# Mutating a nanobody against a TusA family sulfurtransferase

The target was a TusA family sulfurtransferase from *Plesiomonas*, or possibly one domain of it. The site comprised a strand near its N-terminus, the following loop, one face of a helix and parts of other strands.

Target sequence: MEMIQIDLSALRCPQLLLQAKKTLRMYPDAAMVVFYLSGSAELHDLLRLALAQGWCVSHEHEQALSRWRVQLNRRSSDSQGVVS

Starting nanobody: QVQLVESGGGLVQAGGSLRLSCAASGFTFSTYAMAWFRRAPGKEREFVAAISPNGGITYYADSVKGRFTISRDHAKNTVSLQMNSLRPEDTAVYYCAAARIILIGGNPRKRVDYWGQGTRVTVSA

Co-folded model of the target and the binder:
């Protein structure tokens, strides 16, 4: 399984979210996807997208670079919309 | 150890074509994005083209769009740059680069993990 890291910190919505969606579609087998982004509004939108698609999500602020690191991990049994 | 070794440079007339190749070793090729940069005399290195780890996404500088094509071969651990319709302003040392983090919308040079030594391309009028 692959890990992919994409730095979106130079982008703003809607371009940022479009590129995040494209990344997730182009790497359907990735075990982990990491996004970097600059603003809290962009963070909120990305977290909502990732959770809706069934990712396990964590994030942290990289203070030296004034940006967010968002990590998406797949769960072994979970998919978007699977809640029993 | 990581090595990126470029080849295929040379002298070509304007309007001609060259194909550059970069052989990669010492890291897991399939997990890295690959790129080409170039440096003309007296200038900084500038971005030319990049390709995502699985090859599904490519990026080009506006100055080369439609003329250059980047590709990668996972079986051979190589990345290539097909350069068509060459112009004298394409004269530069071309560098292969590898990056784990793909920067979109910014200066891709900031995310390069490994650089090759470069191969010279000269385009005569």
């Amino acid at each position: 399984m692959e890990m992919i890291q994409i730095d979106l910190s130079a982008l703003r919505c809607p371009q940022l979210l479009l590129q995040a969606k494209k990344t997730l579609r182009m790497y359907p087998d990735a075990a982990m996807v990491v996004f970097y982004l600059s603003g809290s509004a962009e963070l909120h939108d990305l977290l909502r997208l990732a959770l809706a698609q069934g990712w396990c999500v964590s994030h942290e602020h990289e203070q030296a670079l004034s940006r967010w690191r968002v990590q998406l991990n797949r769960r072994s049994s979970d998919s978007q919309g699977v809640v029993s | 150890q990581v090595q990126l070794v470029e080849s295929g440079g040379g002298l070509v007339q304007a309007g001609g074509s060259l194909r550059l190749s970069c052989a990669a070793s010492g890291f897991t090729f399939s997990t890295y994005a690959m790129a080409w940069f170039r440096r003309a005399p007296g200038k900084e290195r500038e971005f030319v083209a990049a390709i995502s780890p699985n090859g599904g996404i490519t990026y080009y500088a506006d100055s080369v769009k439609g003329r250059f094509t980047i590709s990668r071969d996972h079986a051979k651990n190589t990345v290539s740059l097909q350069m068509n319709s060459l112009r004298p302003e394409d004269t530069a040392v071309y560098y292969c680069a590898a990056a784990r983090i793909i920067l979109i919308g910014g200066n891709p040079r900031k995310r390069v993990d490994y650089w090759g030594q470069g191969t010279r391309v000269t385009v005569s009028a």

All structures and binding outcomes described here were computed, not measured. Residues are numbered sequentially along each chain, without an antibody numbering scheme.

At the start, the nanobody's CDR2 loop lay against target M26 and Y27, while CDR3 ran along the target strand containing Q5, I6 and D7. Every mutation was made in the nanobody, and each design was built on and compared with the baseline, the best design up to that point.

## L103Q

Leucine 103 in CDR3, which rested against target D7, became glutamine. Predicted affinity increased greatly, and this design became the baseline. Q103 still touched D7, and binder N54 gained a hydrogen bond to target E2. A polar amide probably suited the charged aspartate better than a hydrocarbon did.

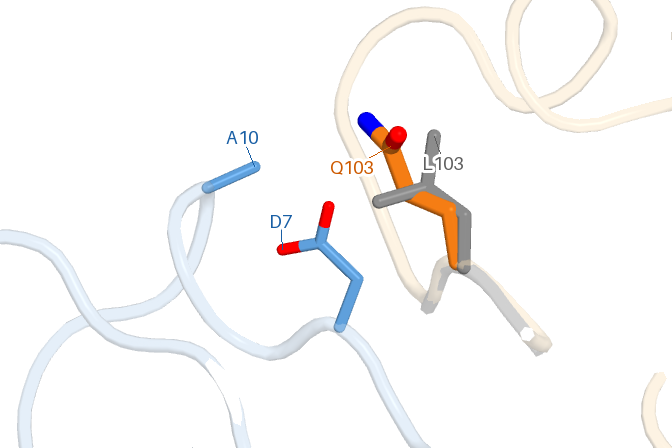
L103Q beside target D7 and A10, with the old side chain gray, the new one orange and target residues blue. Here and below, any dashes link polar atoms that lie close in one sampled model; only those that persist from model to model count as bonds in the text.

## N54W + G56L + I57D + I101T

N54 had hydrogen-bonded to target E2, M26 and Y27, and G56 had grazed M26. I57 had touched target K22, M26 and Y27, and I101 target Q5, D7 and Y36. By the model, the design was far less likely to bind, and no reliable pose emerged. Lost hydrogen bonds and reduced hydrophobic packing may both have contributed.

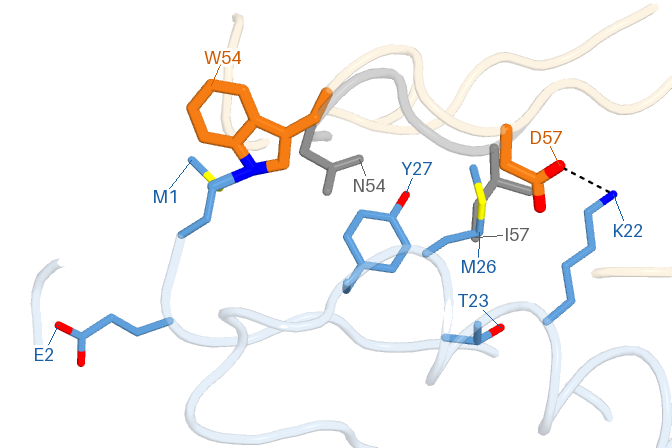
N54W and I57D near target E2, K22, M26 and Y27.

## P53A + Q103L

P53 had packed against target I4, and Q103 against target D7. Predicted affinity decreased sharply, and the nanobody could not be placed with confidence. Because Q103L undid the earlier gain, the effect of removing the proline remained unknown.

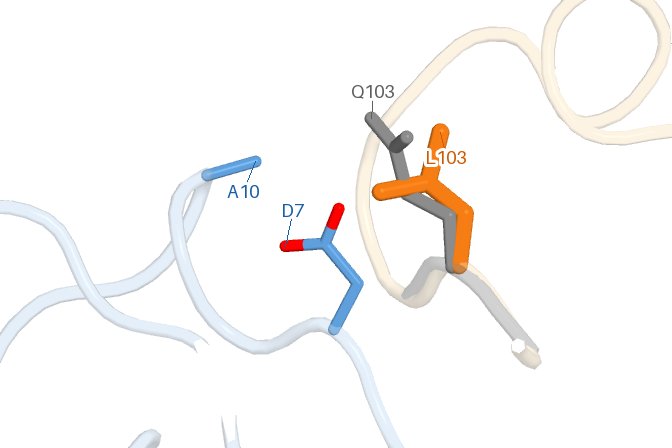
Q103L beside target D7 and A10.

## Q103L + R111V

Both original residues had contacted target D7, R111 through a salt bridge that also placed it near the like charge of target R67. This design was predicted to bind much more weakly. Neither new residue held a steady contact, and binder I104 lost its backbone hydrogen bond to D7. Removing the aspartate's polar partners was a plausible cause.

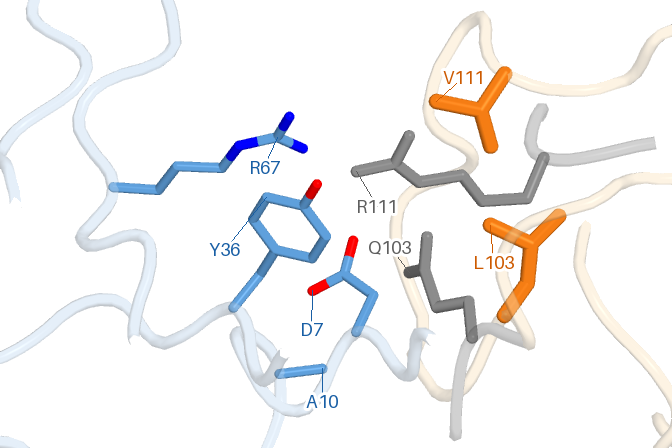
R111V and Q103L with target D7, A10, Y36 and R67.

## I101F + I102L + Q103L + I104F

Four consecutive CDR3 residues changed. They had lined target Q5 to D7, with I102 and I104 forming backbone hydrogen bonds and I104 reaching target L8, L11 and Q19. The model made binding far less likely and gave no dependable pose. Two aromatic rings may have crowded the strand, although Q103L was already unfavorable alone.

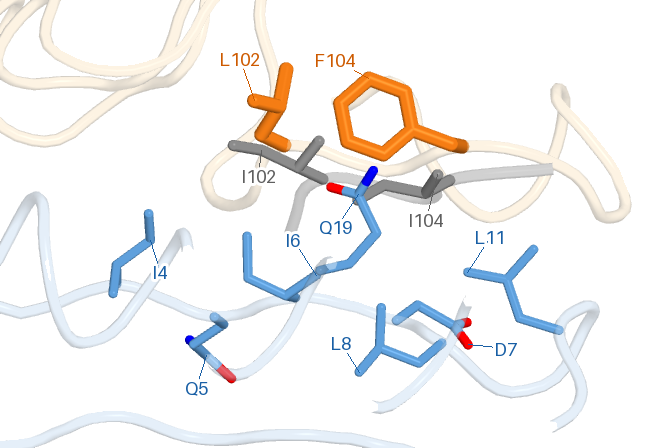
I104F and I102L laid onto the baseline pose, near target Q5, I6, D7, L8, L11 and Q19.

## Q103L + R111G

Leucine and glycine replaced the glutamine and arginine that met target D7. A large decrease in predicted affinity followed. L103 touched D7, but the salt bridge disappeared, as did the bond from binder N54 to target E2. Any cost of the glycine could not be separated from that of Q103L.

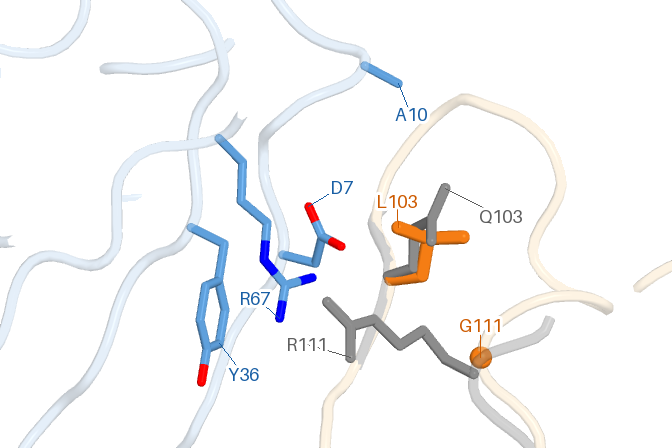
R111G and Q103L with target D7, A10, Y36 and R67.

## S52Y + P53R

S52 had hydrogen-bonded to target Y27, while P53 sat against target I4. The variant was predicted to bind far more weakly, and its position was uncertain. This compact part of CDR2 perhaps lacked room for two large side chains.

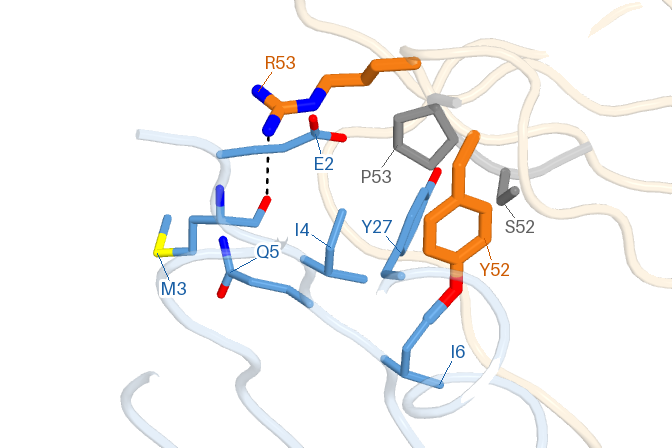
S52Y and P53R near target E2, I4, I6 and Y27.

## I57N + R111E

I57 had covered target K22, M26 and Y27, and R111 had paired with target D7. Predicted affinity fell steeply. N57 retained only M26, binder N54 lost its hydrogen bonds to Y27, and E111 put a negative charge beside D7. Poorer packing and charge repulsion were both likely causes.

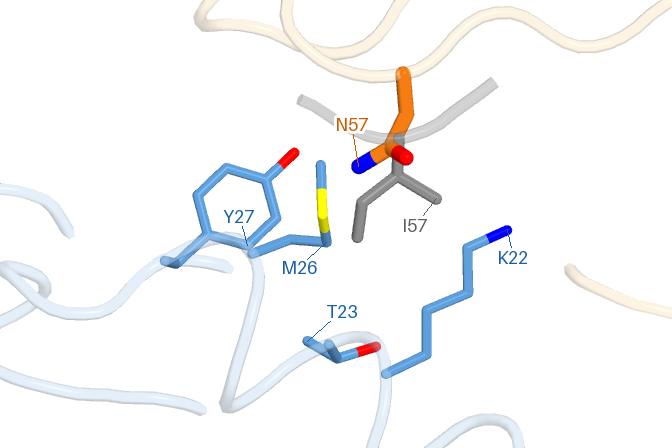
I57N facing target K22, T23, M26 and Y27.

## G56M + I102H + I104L + R111Y

G56 had only brushed target M26, I102 and I104 had paired with the target strand, and R111 had formed the salt bridge to target D7. The combination was predicted to bind more tightly and became the baseline.

M56 packed against M26. H102 and L104 preserved the backbone hydrogen bonds, although L104 missed target L11. Y111 hydrogen-bonded to target D7 and R67, while binder K110 took over the salt bridge. Added packing and a richer polar network may have helped, but no single mutation could be credited.

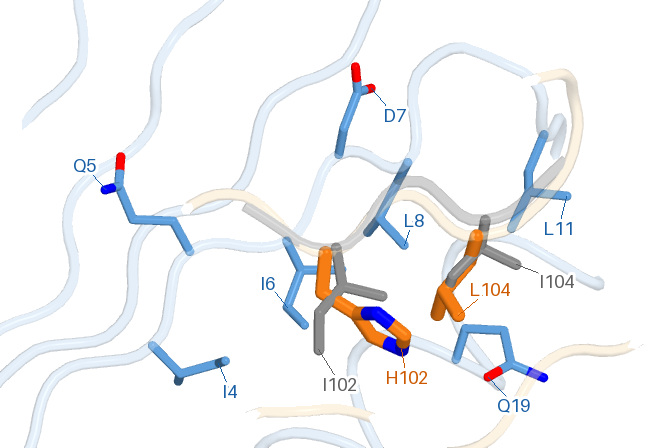
I104L and I102H along target Q5, I6, D7, L8, L11 and Q19.

## N54V + M56V + I57Y + Y111N

The three CDR2 residues had gathered around target M26 and Y27, and Y111 had linked target D7 and R67. Binding became much less likely, by the model. V54 made no steady contact, N111 bonded only to D7, and the salt bridge from binder K110 was lost. A new hydrogen bond from Y57 to target Q19 apparently could not compensate.

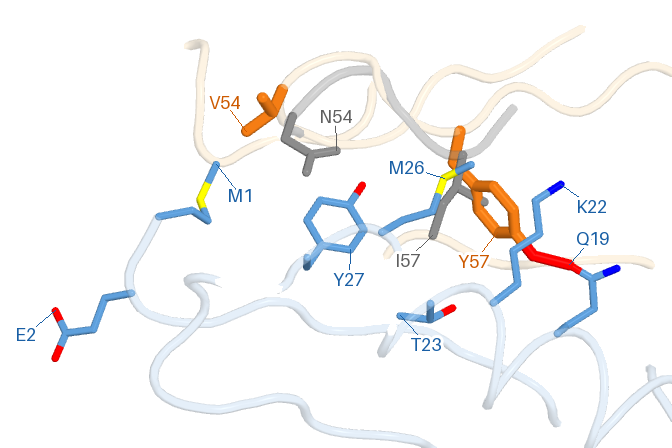
I57Y and N54V near target Q19, K22, M26 and Y27.

## S52M

Methionine replaced the serine that hydrogen-bonded to target Y27. Predicted affinity decreased. M52 merely skimmed target I4 and I6, binder N54 lost its bond to the target M26 backbone, and binder K110 lost its salt bridge. Although new hydrogen bonds formed elsewhere, the small hydroxyl side chain seemed the better fit beside Y27.

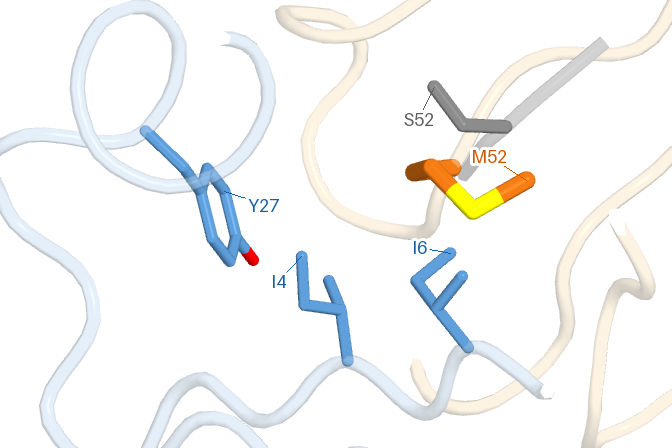
S52M with target I4, I6 and Y27.

## H102L + L104I

H102 and L104 had both touched target I6 and bonded to the strand's backbone, with L104 also meeting target L8 and Q19. Predicted affinity increased, and both mutations were carried into a new baseline. L102 kept the histidine's contacts, while I104 regained target L11. Better hydrophobic packing was the likely reason, though the two contributions were not separated.

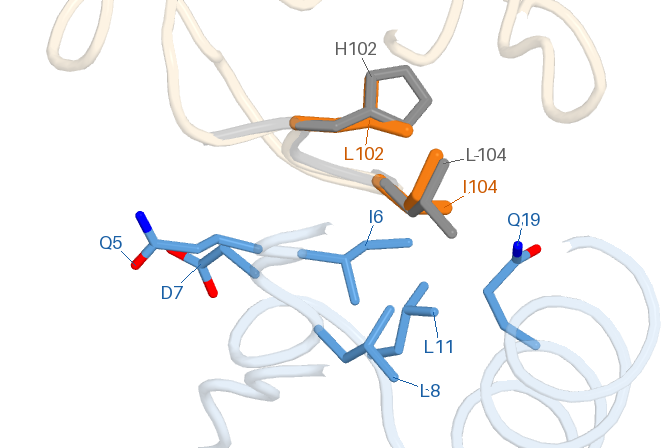
L104I and H102L along target Q5, I6, D7, L8, L11 and Q19.

## I101F

I101, which lay against target Q5 and Y36, became phenylalanine. This nanobody was predicted to bind much more weakly. F101 touched the same two residues, so the contacts did not explain the result.

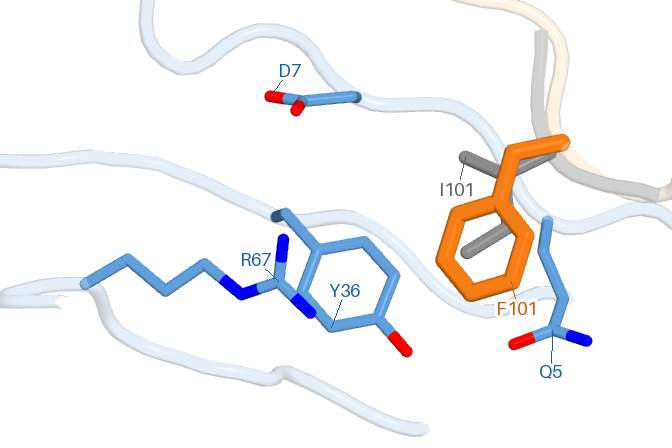
I101F beside target Q5, D7, Y36 and R67.

## S52K + N54T + I101V + G106S

S52 and N54 had hydrogen-bonded to target Y27, I101 had met target Q5 and Y36, and G106 had grazed target A10. The model found binding far less likely and settled on no reliable pose. Disrupted bonding around Y27 was one possible explanation.

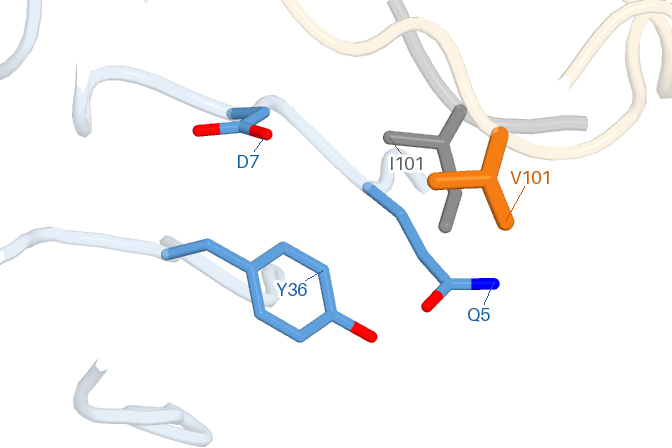
I101V laid onto the baseline pose, beside target Q5, D7 and Y36.

## S52D + L102K

Charged residues replaced S52, next to target Y27, and L102, next to target I6. Predicted affinity dropped greatly, leaving the complex poorly defined. Partly burying charges against these largely nonpolar neighbors was probably costly.

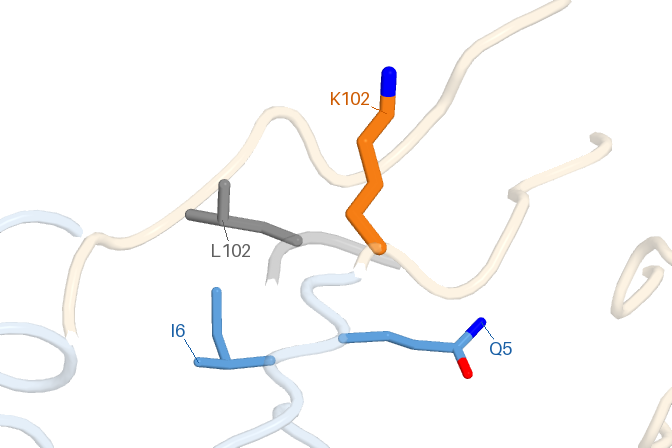
L102K beside target Q5 and I6.

## N54F

Phenylalanine replaced N54, which had hydrogen-bonded to target Y27 and the backbone of target M26. Much weaker binding was predicted. F54 still touched Y27 but made none of those bonds, and binder S52, I57 and I104 each lost a packing contact. This single mutation suggested that the amide helped hold CDR2 in place.

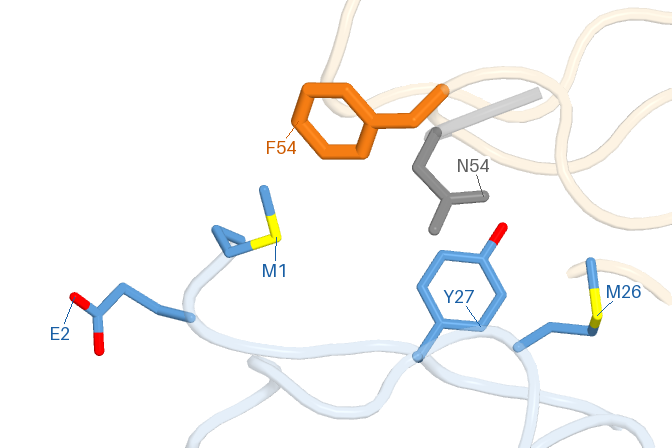
N54F near target M1, E2, M26 and Y27.

## R100S + G106R

R100 and G106 had made only glancing contact with target Q5 and A10, respectively. The pair produced a large decrease in predicted affinity. Both new residues remained peripheral, but the nanobody shifted, and its S52 and I57 no longer packed against target Y27. The effect may have been indirect, acting through the shape of CDR3.

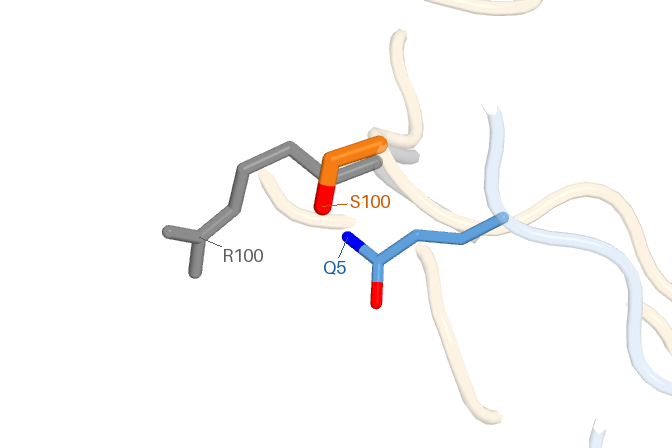
R100S beside target Q5.

## S52F + R100T + I101K + I104K

S52 had bonded to target Y27, R100 and I101 had lain by target Q5, and I104 had nestled among target I6, L8, L11 and Q19. By the model, this design was much less likely to bind, with no trustworthy pose. Lysine probably suited the hydrophobic patch poorly, but the other mutations could also have been responsible.

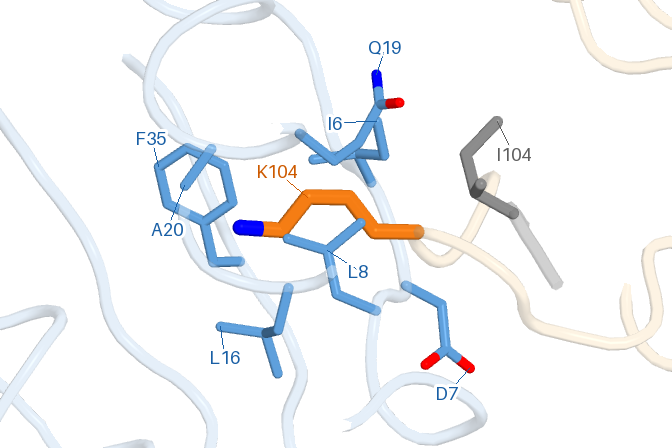
I104K laid onto the baseline pose, near target I6, L8, L16 and Q19.

## The best design and what the predictions favored

The best design was the baseline established by H102L + L104I. It differed from the start by G56M + I102L + L103Q + R111Y and was predicted to bind far more tightly, with a confidently modelled interface.

Final nanobody: QVQLVESGGGLVQAGGSLRLSCAASGFTFSTYAMAWFRRAPGKEREFVAAISPNGMITYYADSVKGRFTISRDHAKNTVSLQMNSLRPEDTAVYYCAAARILQIGGNPRKYVDYWGQGTRVTVSA

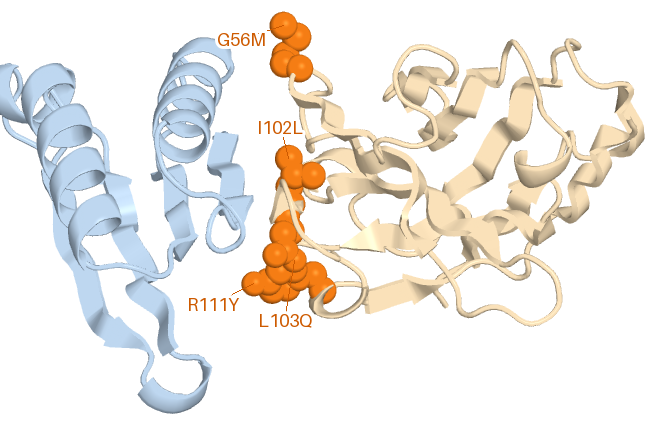
The final complex, with the target pale blue, the nanobody pale orange and side chains that differ from the start as orange spheres.

Along the target strand, the predictions favored backbone pairing from binder positions 102 and 104, supported by aliphatic side chains: I101 against target Q5 and Y36, L102 against target I6, and I104 among target I6, L8 and L11. Around target D7 they favored polar partners, supplied by binder Q103, K110 and Y111.

In CDR2, they favored small hydrogen-bonding residues, S52 and N54, beside target Y27. Hydrophobic packing surrounded these, with binder P53 on target I4 and binder M56 and I57 on target M26.

The clearest substitutions to avoid, each tested alone, were methionine at binder position 52, phenylalanine at 54 or 101, and leucine at 103. Combined mutations also argued, less directly, against charges at the hydrophobic contacts, an acidic residue beside target D7, and changing binder R100 and G106 together.